The target, a retrotransposon Copia-like N-terminal domain-containing protein from flowering plants (Mesangiospermae), possibly one domain of it: MSLPPSSNTSSPTTKNVTPPSKTTPSLLVISNITSLIPIKLSSNNYLLWQSLFEPILRGHKLMQLLDGTIPALVPVTSPWYEKDQLLLSWINATLSESILPYIVGISSAKKAWDLLQQRYASVTPTYVISLK

The starting binder, a 121-residue nanobody: QVQLQESGGGLVQAGGSLRLSCAASGRTSGIVIMGWYRQAPGKERELVATITNIGMIIYADSVRGRFTIARDNAKNTVYLQMNSLNPEDTAVYYCNAYVRRRGSQETDQYWGQGTQVTVSS

Here is the predicted structure of the unmutated complex.
Amino acid sequence: MSLPPSSNTSSPTTKNVTPPSKTTPSLLVISNITSLIPIKLSSNNYLLWQSLFEPILRGHKLMQLLDGTIPALVPVTSPWYEKDQLLLSWINATLSESILPYIVGISSAKKAWDLLQQRYASVTPTYVISLK
Amino acid sequence: QVQLQESGGGLVQAGGSLRLSCAASGRTSGIVIMGWYRQAPGKERELVATITNIGMIIYADSVRGRFTIARDNAKNTVYLQMNSLNPEDTAVYYCNAYVRRRGSQETDQYWGQGTQVTVSS
């Protein structure tokens, strides 16, 4: 972010200690996630996809949404709601068209993440199977 | 279409080092990730290290701290410096590239022929 310049903005409260609520560029930057994760999840690349995501999640302090610290269904009133929806949008933006139907209707980043892990984490790469 | 050519494999004593190279040719402007995988006899092919076109690097836990991946964009070449080798690193090492399809966000994978690395105890 910038966020507001925010840090020393002598706003009426002298401190702006709110969850990220200002239009941080992160909600508007779907193209940034596809620059950082330049592949789409498919049936044969889950480990790479997950591994590319992990440092991004740590750098944006989003791991709590996925590691069980925050409940899987994040209510609209939660200060985490915007971050949950942002992460869900990043997950959706990095899925192949063949995979999108499996997460249709899922409105929680953790639920989407866990479903994708359950379906794809143990799959043998397709190219190896094709060569045989 | 992209072609990948590995080199640098061979026999080395435990504790030794090797440097693998993989040169890409063809439609190299579409390459978004290059990296290395390995396959030991009787095992599945596994990720070793990858580097994206913007420099993000991933290592398998088993090689972190011992192996270093680097990319020379001018030569379209990726390198794997392998230090402190042990017999469990013995495998065929394959170069891999993800290449964006023209007009799409989807990618295709390309593989080299592989180079044997053998670490004697």

The site is largely hydrophobic. It includes the target's helical L36, L48, S51, L52 and I56, a loop carrying P38, I39 and K40, and the loop residues N45, S96, E97 and Y127. Numbering runs sequentially along each chain, without an antibody scheme. Every swap is in the binder, and the parent is the best design so far. All structures and outcomes are computed, and nothing here is measured.

## Design 1: I54L

The binder's I54, in CDR2, rests on target L36. Moving its branch point with I54L is predicted to be harmless. The leucine meets target S35 instead, and binder M56 also loses touch with target L36, apparently at little cost. The starting design remains the parent.

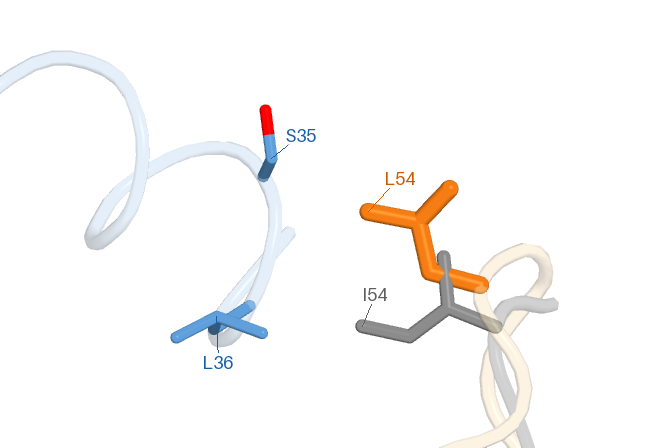
I54L near target S35 and L36, with the old side chain gray, the new one orange and target residues blue. The close-ups each come from a single predicted structure, whose polar contacts are dashed; the discussion ignores those that don't recur across predictions.

## Design 2: E106D

E106D shortens a CDR3 side chain that lies against target S96. The design underperforms in silico and is dropped. Aspartate holds no steady target contact, which suggests that it keeps the charge without the reach.

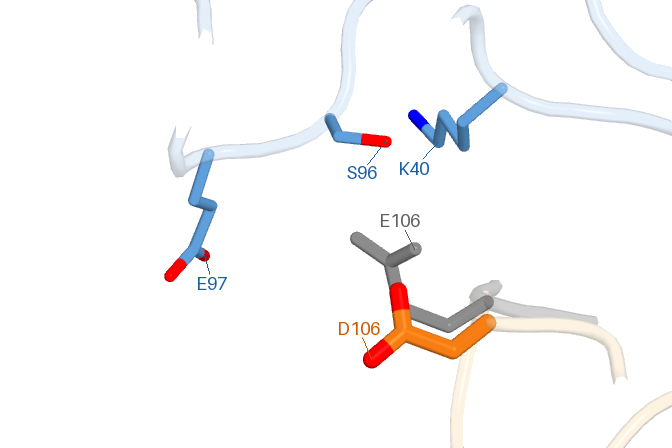
E106D beside target K40, S96 and E97.

## Design 3: V32L

V32L lengthens the CDR1 valine that sits on target P38. This is predicted to be very harmful. The complex has no reliable model, so a poor fit against the proline ring is only a guess.

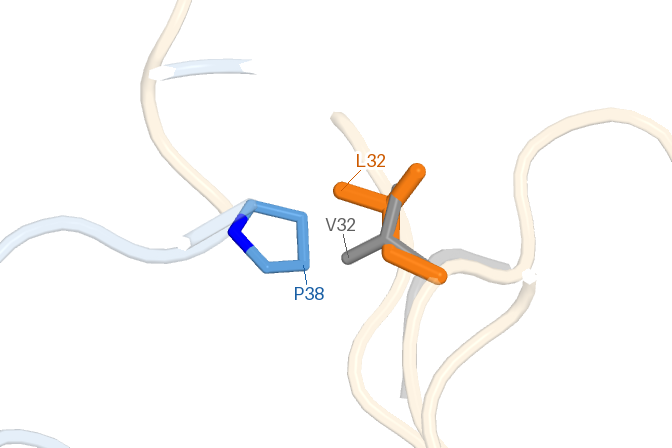
V32L next to target P38.

## Design 4: I33L + T50R + I58R

In the parent, I33 touches target P38 and I39, T50 touches target L48, and I58 touches target S51 and L52. The triple swap underperforms badly in silico. No dependable binding geometry emerges. Long, charged arginines may suit this leucine-rich surface poorly, but the blame cannot be divided among the swaps.

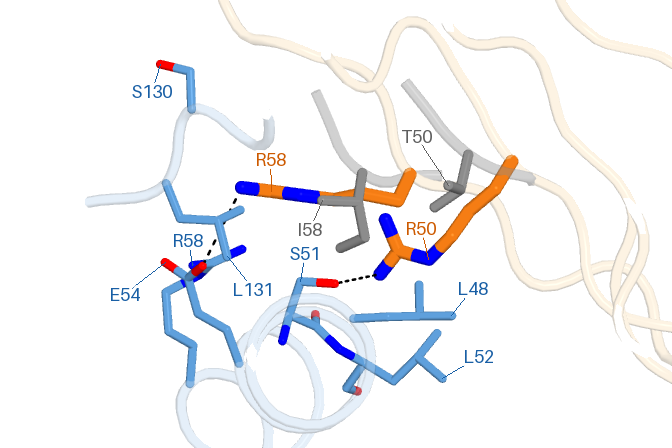
I58R and T50R with target L48, S51, L52, E54, R58, S130 and L131.

## Design 5: V32G

V32G removes the side chain that covers target P38. Like leucine, glycine is predicted to be very harmful, and the binder's placement becomes uncertain. Lost packing and a looser CDR1 backbone are both plausible causes.

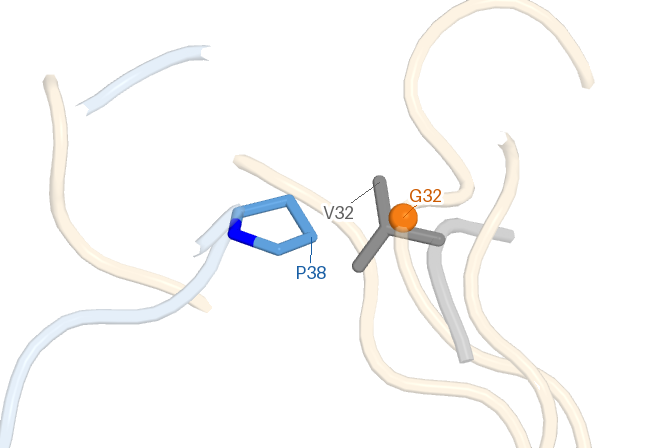
V32G alongside target P38.

## Design 6: V32F + I58S + E106Y

These swaps replace the residues touching target P38 (V32), S51 and L52 (I58), and S96 (E106). Together they are predicted to be harmless, and the parent stays.

The binder settles into a shifted position. Its F32 covers target P38 and I39, its S58 hydrogen-bonds to the backbone of target S51, and its Y106 finds no steady partner. Binder I33 trades target I39 for L48. Size alone therefore seems not to explain position 32, and the contact at 106 appears dispensable in this arrangement.

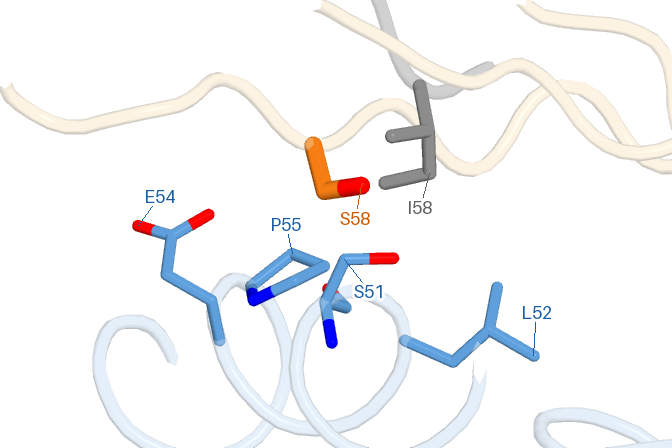
I58S near target S51, L52, E54 and P55.

## Design 7: I54E

I54E puts a charge in place of the isoleucine on target L36. In silico it performs on a par with the parent, which is kept. Glutamate, like leucine earlier, lies against target S35. Tolerance of both suggests an exposed position at the rim.

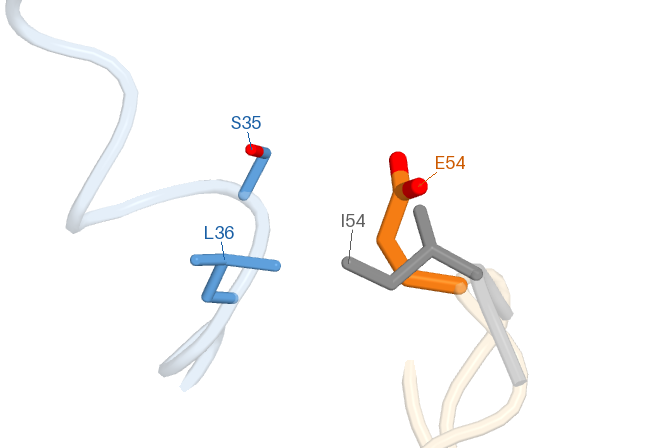
I54E beside target S35 and L36.

## Design 8: I58T

The CDR2 isoleucine against target S51 and L52 becomes smaller and more polar with I58T. The prediction is a harmless swap, and it is not carried forward. Threonine keeps both contacts, while binder L47 picks up target L48 and binder Y98 reaches target N45. Branching at the beta carbon, shared with isoleucine, may preserve the fit.

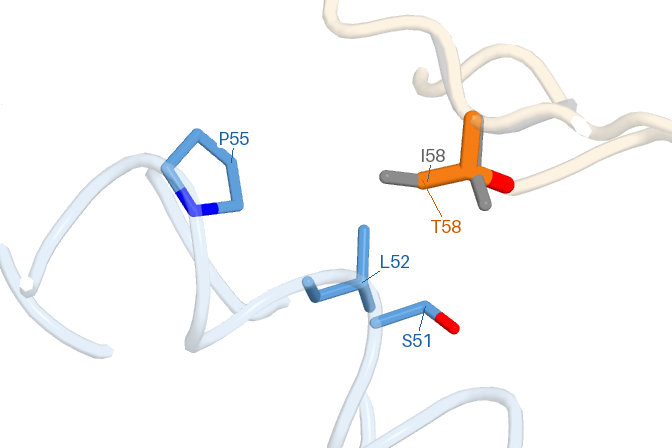
I58T with target S51, L52 and P55.

## Design 9: R100F

In CDR3, R100 hydrogen-bonds to the backbone of target P38. R100F falls far behind the parent in silico. Its docking is too uncertain to read, but a phenyl ring cannot donate that hydrogen bond, which may account for the loss.

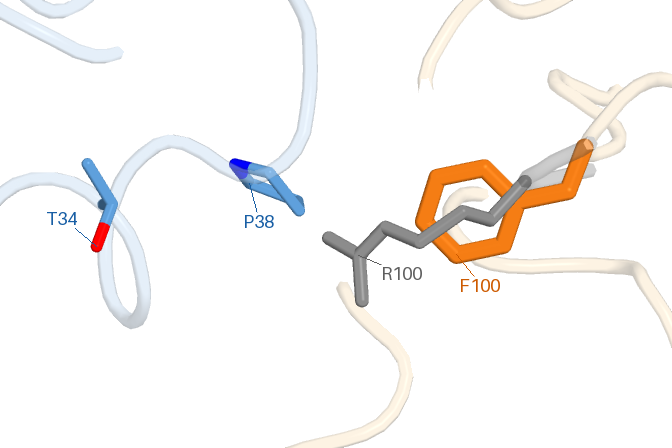
R100F near target T34 and P38.

## Design 10: I58L

I58L exchanges the isoleucine on target S51 and L52 for its isomer. The swap is predicted to be harmful and yields no trustworthy complex. Since threonine is tolerated, as is serine among other swaps, shape probably matters more than hydrophobicity. Leucine's more distant branch may crowd the target helix.

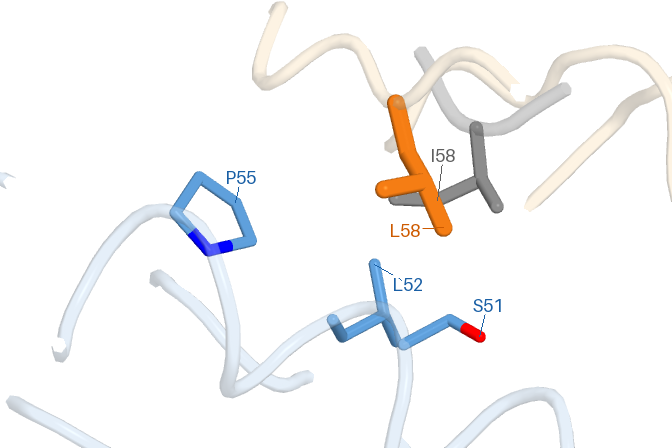
I58L against target S51, L52 and P55.

## Design 11: V32I + I33L + R100L

All three original residues meet target P38, with I33 also touching target I39 and R100 bonding to the backbone. The combination is predicted to be very harmful. No clear binding mode remains. Earlier single swaps show that 32 and 100 are both sensitive, so either could be responsible, and I33L cannot be judged separately.

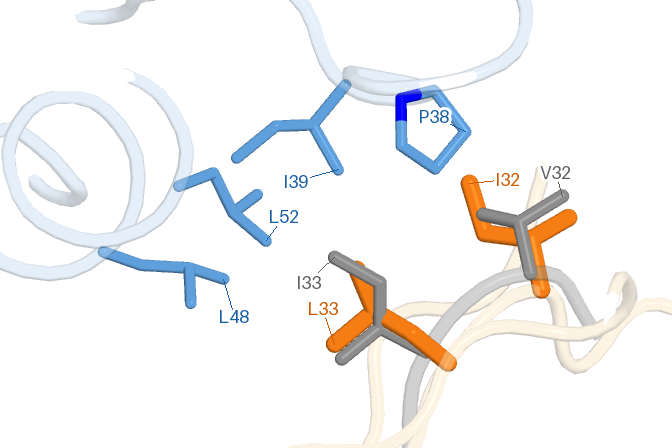
I33L and V32I with target P38, I39, L48 and L52.

## Design 12: Y98S

Y98S strips away the CDR3 ring that lies on target I39 and L48. It proves harmless in the prediction, and the parent is unchanged. Serine only grazes those residues, and the binder shifts. Its I33 gains target L48 and its R45 gains target P125, while its M56 leaves target L36 and I56. The new contacts may offset the lost ones.

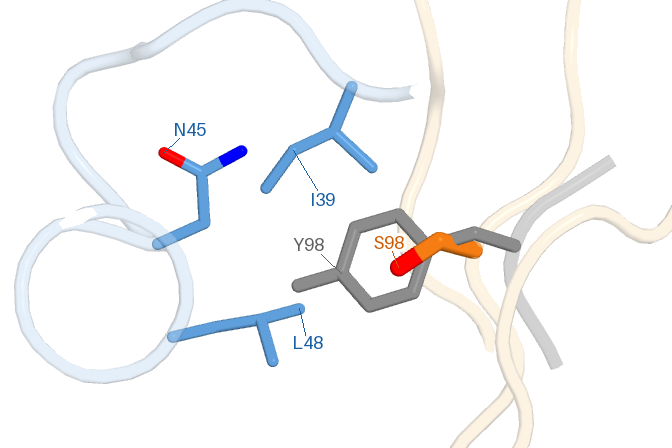
Y98S near target I39, N45 and L48.

## Design 13: M56R + Q105S + Q109E

M56, in CDR2, nestles among target L36, L52 and I56. In CDR3, Q105 rests on target K40 and Q109 just brushes target N44. This design outperforms in silico and becomes the parent, with all three swaps.

Binder R56 keeps the methionine's hydrophobic contacts and adds hydrogen bonds to the backbone of target L36 and L52. Binder S105 hardly reaches target K40, and E109 has no steady contact. Arginine's nonpolar stem and hydrogen-bonding tip offer a plausible explanation, though the swaps are not separated here.

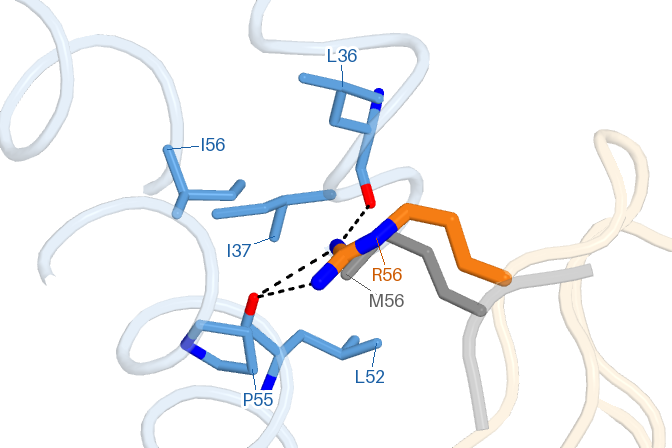
M56R among target L36, I37, L52, P55 and I56.

## Design 14: R56N

R56N shortens the residue that touches target L36, L52 and I56 and bonds to the backbone there. It underperforms the new parent in silico, so arginine stays. Asparagine makes only a glancing contact with target L36. Polarity alone seems insufficient without the length of methionine or arginine.

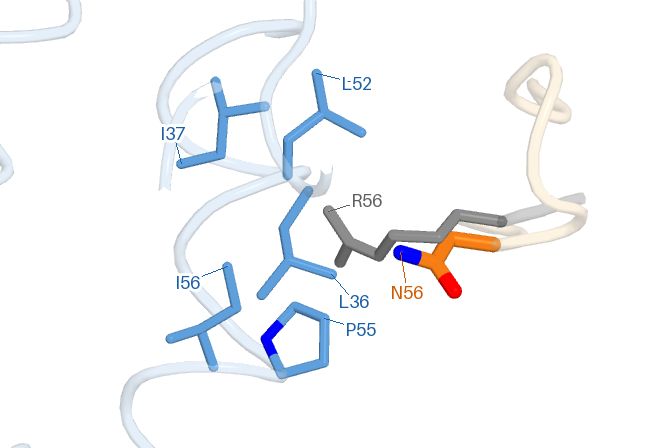
R56N among target L36, I37, L52, P55 and I56.

## Design 15: I33L

I33L, now on its own, changes the CDR1 residue touching target P38 and I39. The swap is predicted to be helpful, and this design becomes the parent.

Leucine keeps target I39 and exchanges P38 for L48. Binder Y98 gains a hydrogen bond to target N45, and binder E106 reaches target E97. Leucine's shape probably bridges the target's loop and helix better. This points toward the accompanying swaps in designs 4 and 11, although their parent was different.

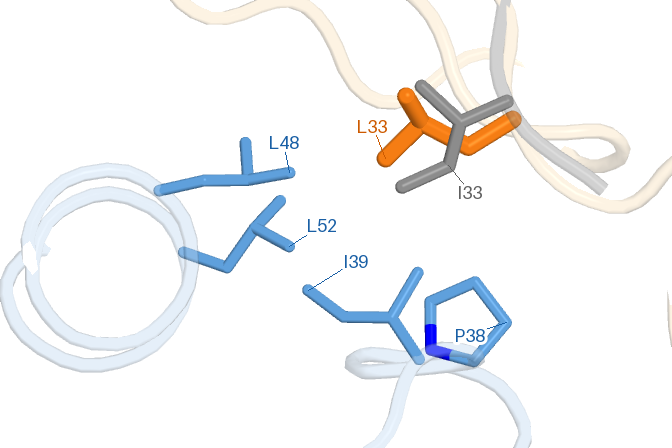
I33L with target P38, I39, L48 and L52.

## Design 16: V32T + L33E + E109K

V32 sits on target P38, L33 spans target I39 and L48, and E109 lightly touches target N44 and Y127. The trio underperforms severely in silico and is discarded. It gives no credible docked structure. Burying glutamate between hydrophobic residues is a likely cost, but the other swaps may contribute.

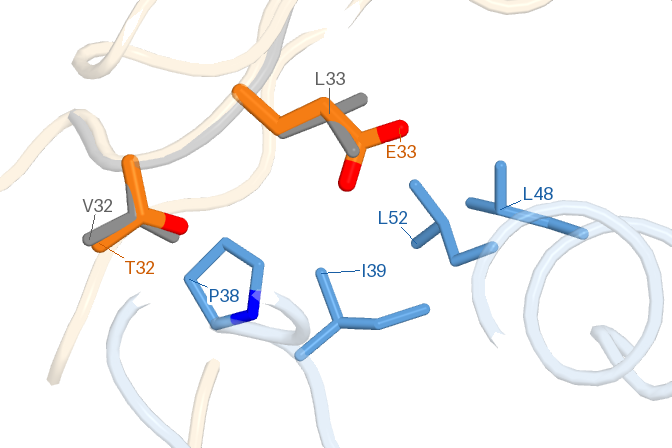
L33E and V32T laid onto the parent's pose, with target P38, I39, L48 and L52.

## What the target wants

The best is design 15, which carries I33L + M56R + Q105S + Q109E: QVQLQESGGGLVQAGGSLRLSCAASGRTSGIVLMGWYRQAPGKERELVATITNIGRIIYADSVRGRFTIARDNAKNTVYLQMNSLNPEDTAVYYCNAYVRRRGSSETDEYWGQGTQVTVSS

It far outperforms the start in silico, though its modelled interface is only moderately certain.

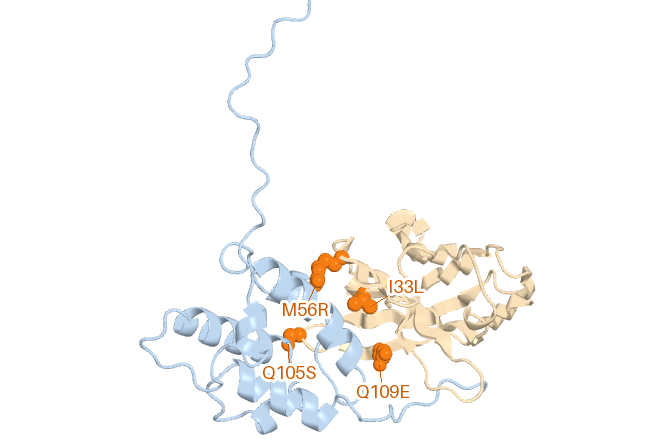
The final complex, with the target pale blue, the binder pale orange and the side chains that differ from the start as orange spheres.

The predictions favor a hydrophobic center, with binder V32 on target P38 and binder L33 across target I39 and L48. At binder position 56 they favor a long side chain such as arginine, which covers target L36 and I56 and bonds to the backbone. At 58, isoleucine or threonine suits the target helix.

Binder E106 is preferred to aspartate and ends up bonding to the backbone of target E97, despite their like charges. Arginine is the safer choice at 100, although its hydrogen bond is not among the final design's main contacts. Binder positions 54 and 98 appear more forgiving.

The predictions disfavor leucine or glycine at 32, asparagine at 56, leucine at 58 and phenylalanine at 100. New charges at 33, 50 and 58 also look risky, but that evidence comes only from combined swaps.